User: How can a nanobody grip a site that mixes exposed strand backbone, aromatic and aliphatic side chains, and scattered charges? The target is a virus D5 protein-like sequence from an unclassified Butyrivibrio, possibly a single domain.

Target: MDFFESDGYIVFDENAITTTKYLYEAYRRWGEDNLVKIRSESSFSKEVRQRADKLGITYMKNASIEGKSTQGYKGIYAKHIMIMLLMPWEYK

Starting nanobody: QVQLVESGGGLVQAGGSLRLSCAASGFPVRDASSHWYRQAPGKEREWVAAISPGDGTIHYADSVKGRFTISRDNAKNTVYLQMNSLKPEDTAVYYCNVLISPHRDVYFEYWGQGTQVTVSS

Reply: It has to satisfy polar groups while covering nonpolar ones. Every structure and outcome here is computed, not measured. Numbering is sequential along each chain, without an antibody scheme.

The starting nanobody relies on CDR3. Its residues 105, 107 and 109 pair their backbone with target T19, I17 and N15, like a neighbouring strand, while its V106 and F108 rest against target Y77. This design is the first baseline.

User: What does G26W/D105K do to the nanobody?

Reply: Predicted affinity falls, and the mutant has no reliable pose. G26, in CDR1, has no steady contact, whereas D105 hydrogen-bonds to target T19 and lies against Y22. Either the added bulk or the reversed charge could be responsible.

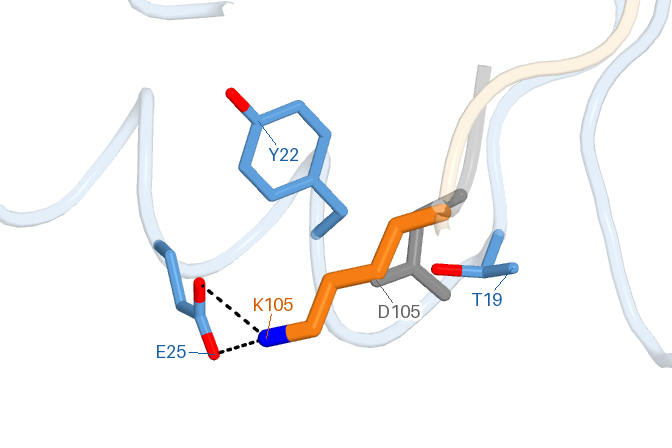
D105K near target T19, Y22 and E25, with the old side chain gray, the new one orange and target residues blue. Each close-up shows one of several predicted models, with close polar atoms joined by dashes; some don't hold up in repeat predictions, and the text doesn't count them.

User: And H103L/V106N, both in CDR3?

Reply: Predicted affinity falls sharply, leaving the placement uncertain. Leucine cannot replace H103's hydrogen bond to target H80, and asparagine puts a polar amide where V106 meets target Y22 and Y77. Both changes plausibly cost something.

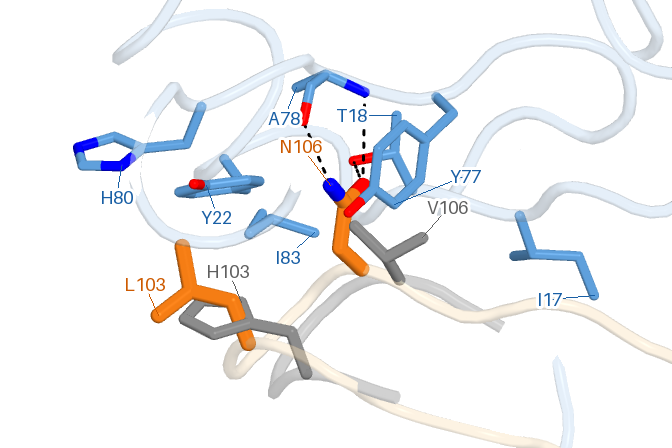
H103L/V106N with target Y22, Y77 and H80.

User: What about L99V/F108P?

Reply: This brings a large fall in predicted affinity, with no dependable pose. L99 only grazes target I17 and S64, but F108 covers a broad patch including target A16, Y77 and W89. Losing that ring and constraining the backbone is the likelier cause, though the substitutions are not separated.

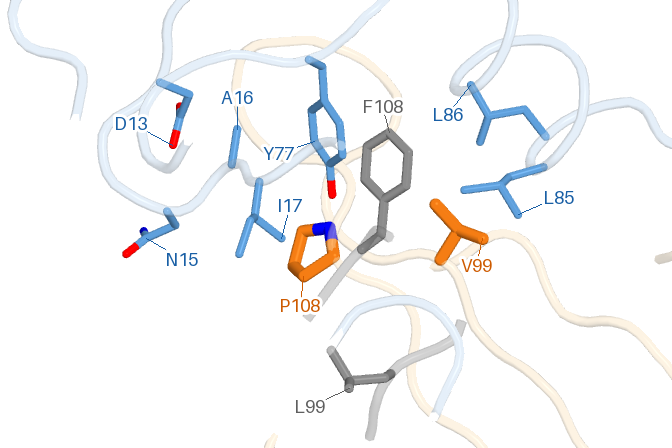
L99V/F108P with target A16, I17 and Y77.

User: How does Y107W/F108D fare?

Reply: Predicted affinity falls steeply, and no convincing complex forms. Tryptophan lacks the hydroxyl with which Y107 can bond to target E66, and aspartate brings charge to F108's largely nonpolar patch. Either could disrupt the fit.

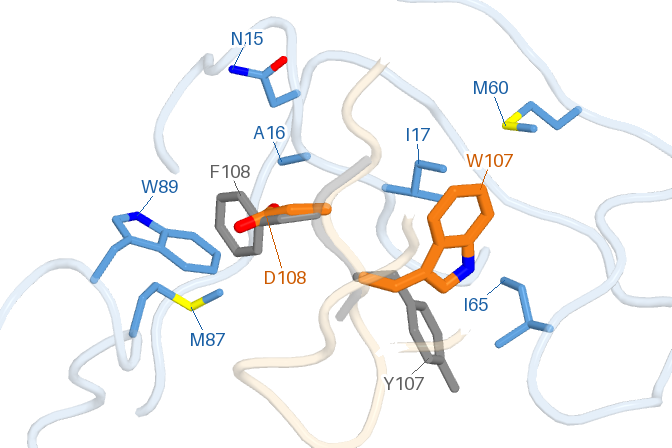
Y107W/F108D laid onto the earlier pose, with target A16, I17, I65 and W89.

User: What happens with P102A/D105G?

Reply: Predicted affinity rises substantially, making this the baseline. A102 touches target Y77, where proline had no steady contact. G105 gives up aspartate's side-chain contacts but keeps the backbone bond to target T19. Nanobody H103 gains hydrogen bonds to target Y77 and the A78 backbone, and L99 meets target I65. The smaller residues may let the loop settle more closely.

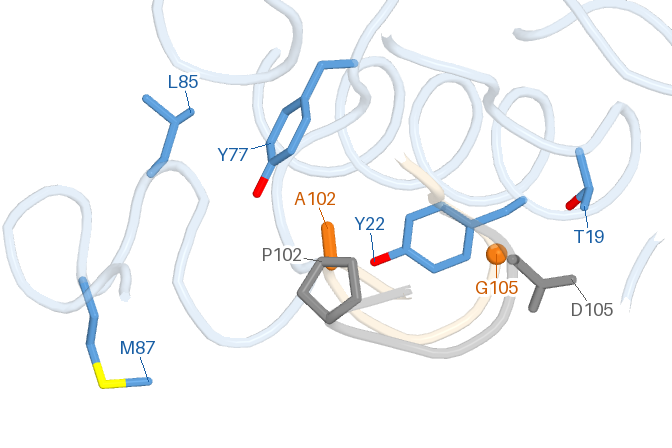
P102A/D105G with target T19, Y22 and Y77.

User: What about S52E, in CDR2?

Reply: Predicted affinity rises, and the substitution joins the baseline. Serine has no steady contact, but glutamate lies against target E66 and hydrogen-bonds to the G67 backbone. Its reach apparently outweighs having another acid nearby.

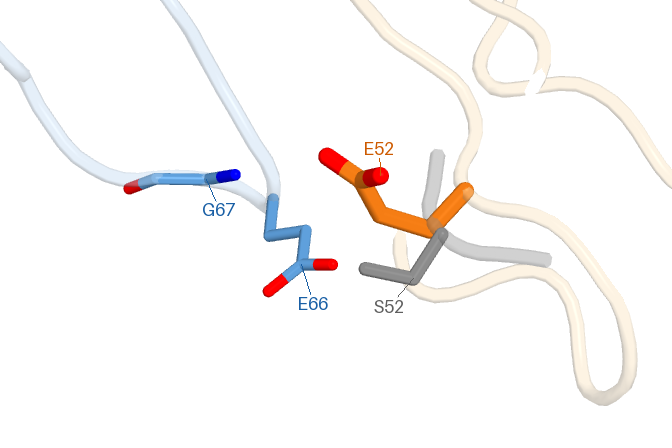
S52E with target E66 and G67.

User: And A102G/Y107F?

Reply: The result is a steep fall in predicted affinity. G102 loses the contact with target Y77. F107 keeps the backbone pairing and the packing against target I65, but has no hydroxyl for E66. This mutant alone cannot apportion the loss.

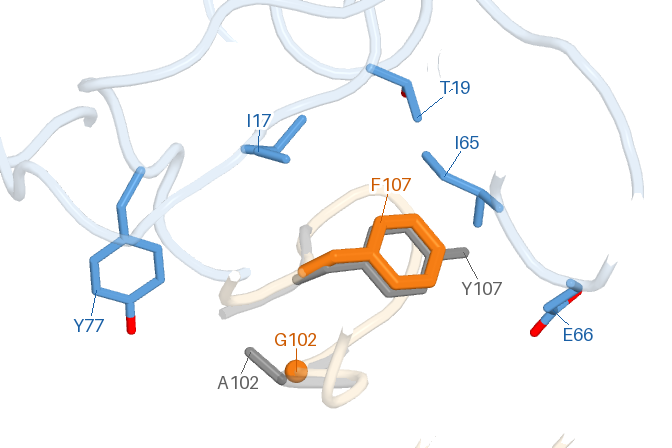
A102G/Y107F with target I65, E66 and Y77.

User: What does Y107L do alone?

Reply: Predicted affinity falls a long way. Leucine keeps the backbone pairing and touches target I17 and I65, but the E66 hydrogen bond disappears, as does nanobody E52's bond to target G67. Nonpolar packing alone seems insufficient here.

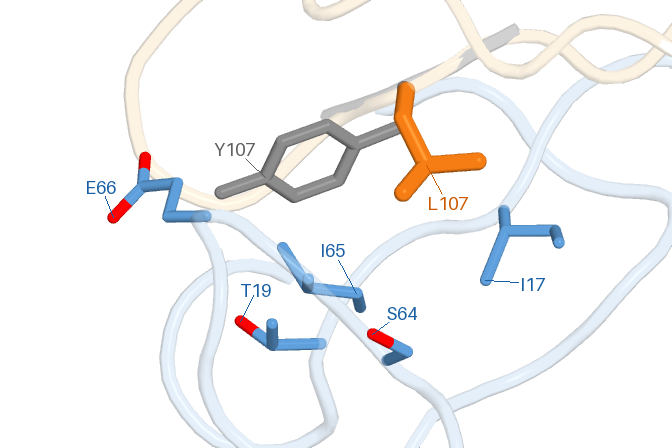
Y107L with target I17, I65 and E66.

User: And A102G alone?

Reply: Predicted affinity falls, though less than with A102G/Y107F, suggesting that the tyrosine hydroxyl matters too. Without its methyl, residue 102 loses target Y77, and nanobody V106 and F108 also shed contacts. Glycine may leave the loop too loose.

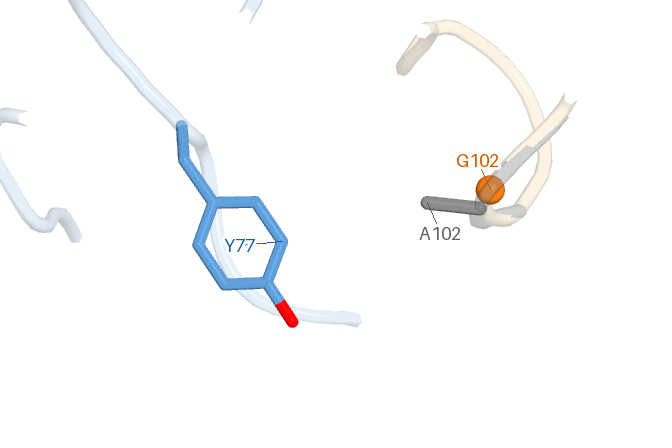
A102G with target Y77.

User: What if G105D restores the original aspartate?

Reply: There is a large fall in predicted affinity. Aspartate regains its contacts with target T19 and Y22, while nanobody V106 loses target A78. More local contacts therefore need not mean a better design. Glycine may allow a more favorable backbone shape, or avoid the cost of partly burying a charge.

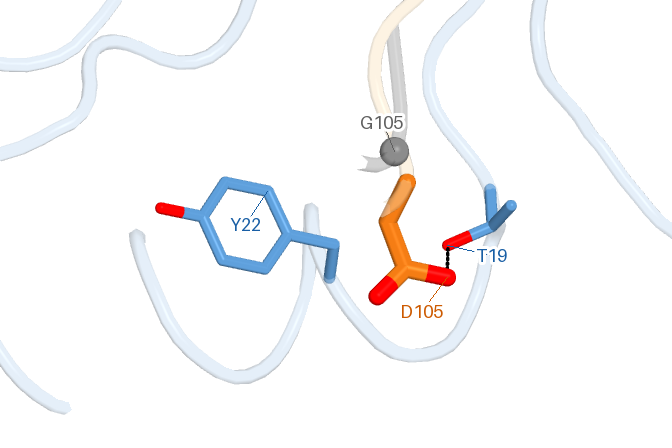
G105D with target T19 and Y22.

User: And combining it as E52D/G105D?

Reply: Predicted affinity falls. D105 behaves as before, and the shorter D52 loses its hold on target E66 and G67. The contacts do not explain why this decline is milder than with G105D alone.

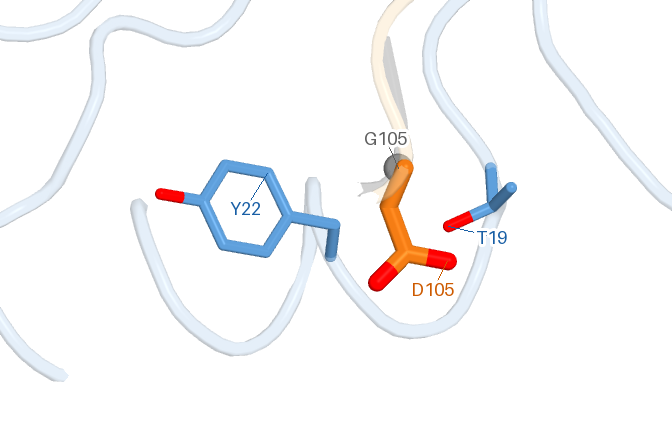
G105D from the double mutant, with target T19 and Y22.

User: How about R104I/V106L?

Reply: Predicted affinity falls heavily, and the pose shifts. I104 still touches target Y22 but cannot form arginine's salt bridge to E25. L106 keeps target Y77 and reaches M82, but leaves T18, Y22 and A78. Nanobody H103 also loses its bonds to the target backbone. Lost charge and altered shape may both contribute.

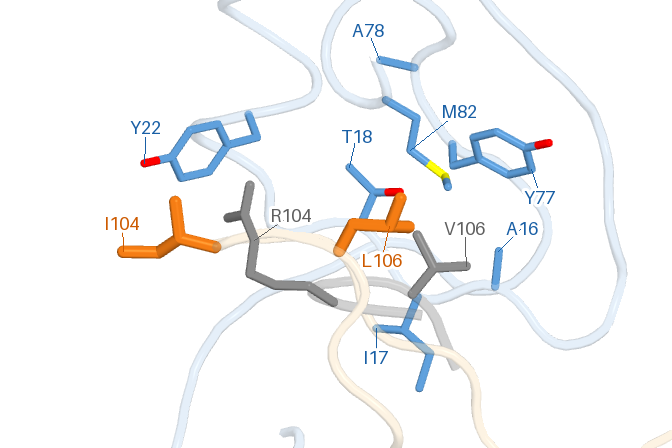
R104I/V106L with target T18, Y22, Y77 and M82.

User: What does the polar substitution Y107N give?

Reply: It gives a large fall in predicted affinity. Asparagine still touches target I65 and bonds to the S64 backbone, but loses tyrosine's bond to E66. Even a new link from the nanobody's G105 backbone to target E66 does not compensate. The position seems to need a ring and hydroxyl together.

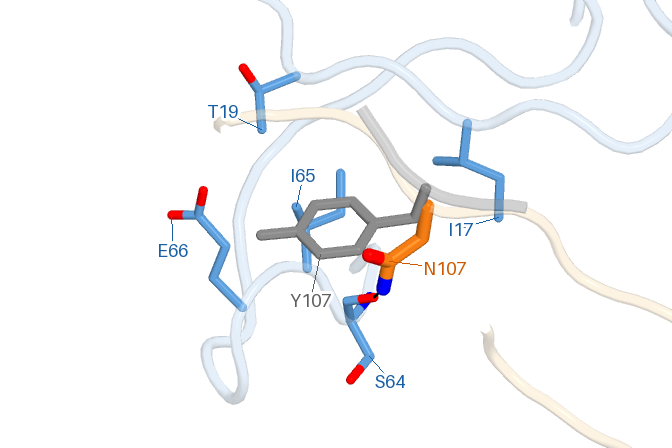
Y107N with target S64, I65 and E66.

User: And the conservative pair V106I/E109D?

Reply: Predicted affinity falls sharply. D109 retains the backbone pairing with target N15 and the salt bridge to K74. I106 trades target T18 and A78 for I83, while nanobody H103 loses its bonds to the A78 and H80 backbone. The extra bulk may displace the loop, although the aspartate cannot be excluded as a cause.

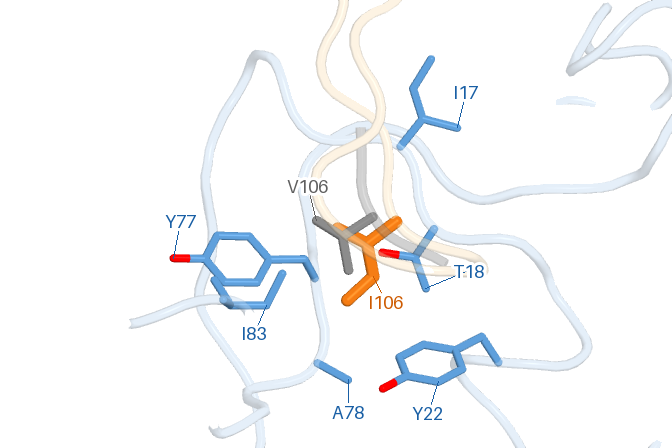
V106I, with the old binder laid onto the new pose, near target T18, Y22, Y77 and I83.

User: What comes of A102P/H103F?

Reply: Predicted affinity falls by a wide margin. Proline loses target Y77. Phenylalanine rests against target Y22, K79 and H80 but cannot make histidine's hydrogen bonds, and nanobody R104's salt bridge also breaks. Ring packing probably cannot replace that polar network, though proline may share the blame.

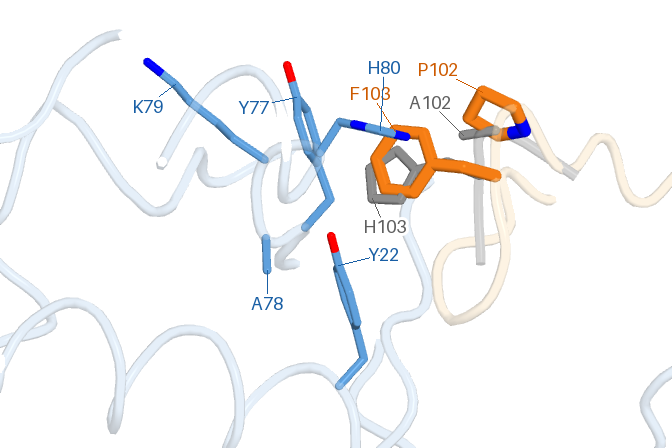
A102P/H103F with target Y22, Y77, K79 and H80.

User: What about V106R?

Reply: Predicted affinity falls drastically, with no trustworthy pose. Valine nestles among target T18, Y22, Y77 and A78, a space that probably cannot accommodate a long, charged side chain.

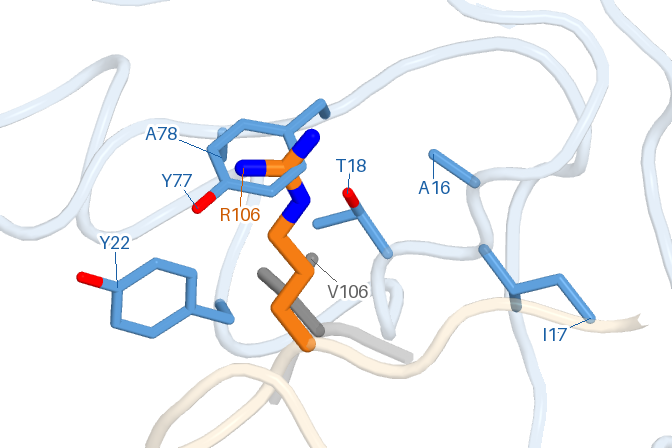
V106R laid onto the earlier pose, with target T18, Y22, Y77 and A78.

User: And S33E/S101K?

Reply: Predicted affinity rises, so both substitutions enter the baseline. Neither serine has a steady contact. E33, in CDR1, now lies against target I65 and bonds to the E66 backbone, while K101, in CDR3, forms a salt bridge with the E66 side chain. Nanobody H35 and framework W47 also engage target S64. The wider interface plausibly explains the gain, but neither substitution can be credited alone.

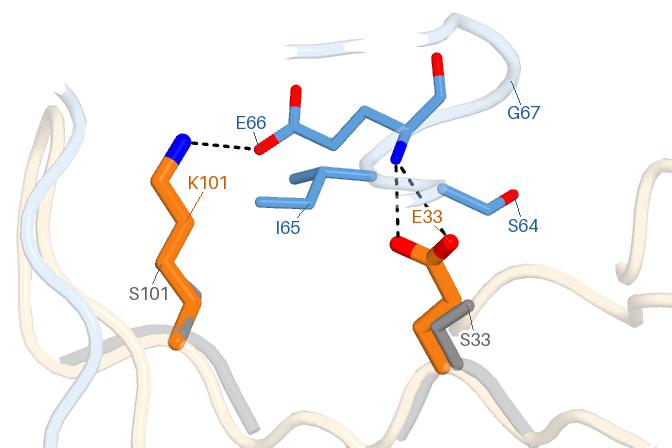
S33E/S101K with target S64, I65, E66 and G67.

User: Which design is best overall?

Reply: That last mutant, carrying S33E/S52E/S101K/P102A/D105G. Its predicted affinity is far above the start's, and its interface is modelled with confidence, although E52 no longer shows a steady contact.

Final nanobody: QVQLVESGGGLVQAGGSLRLSCAASGFPVRDAESHWYRQAPGKEREWVAAIEPGDGTIHYADSVKGRFTISRDNAKNTVYLQMNSLKPEDTAVYYCNVLIKAHRGVYFEYWGQGTQVTVSS

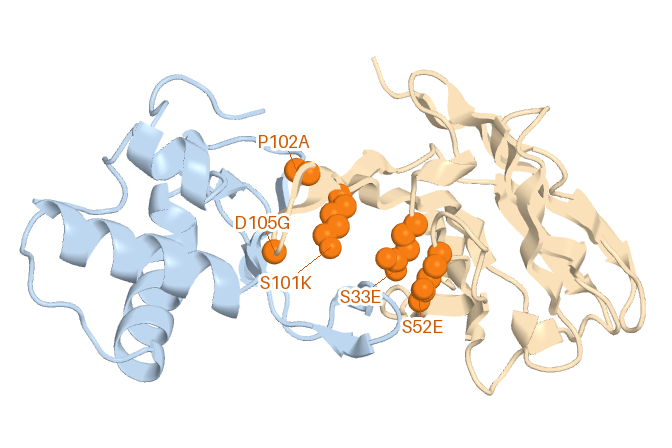
The final complex, with the target pale blue, the binder pale orange and side chains that differ from the start as orange spheres.

User: So what does this target want from a binder?

Reply: The predictions favor a CDR3 whose backbone pairs with target N15, I17 and T19. Around target Y22 and Y77, they favor alanine at nanobody position 102, glycine at 105, compact valine at 106 and phenylalanine at 108. Tyrosine at 107 covers target I65 and bonds to E66. Histidine at 103 bonds to the target's A78 and H80 backbone, while R104 and E109 pair with target E25 and K74. The support for 103, 104, 108 and 109 comes from contacts and double mutants, so it is less direct. Long polar side chains at 33, 52 and 101 appear useful for reaching target I65 to G67.

They disfavor glycine at 102, aspartate at 105, bulk or charge at 106, and replacing tyrosine at 107. Proline or an acid at 108 and a purely nonpolar residue at 103 also look risky.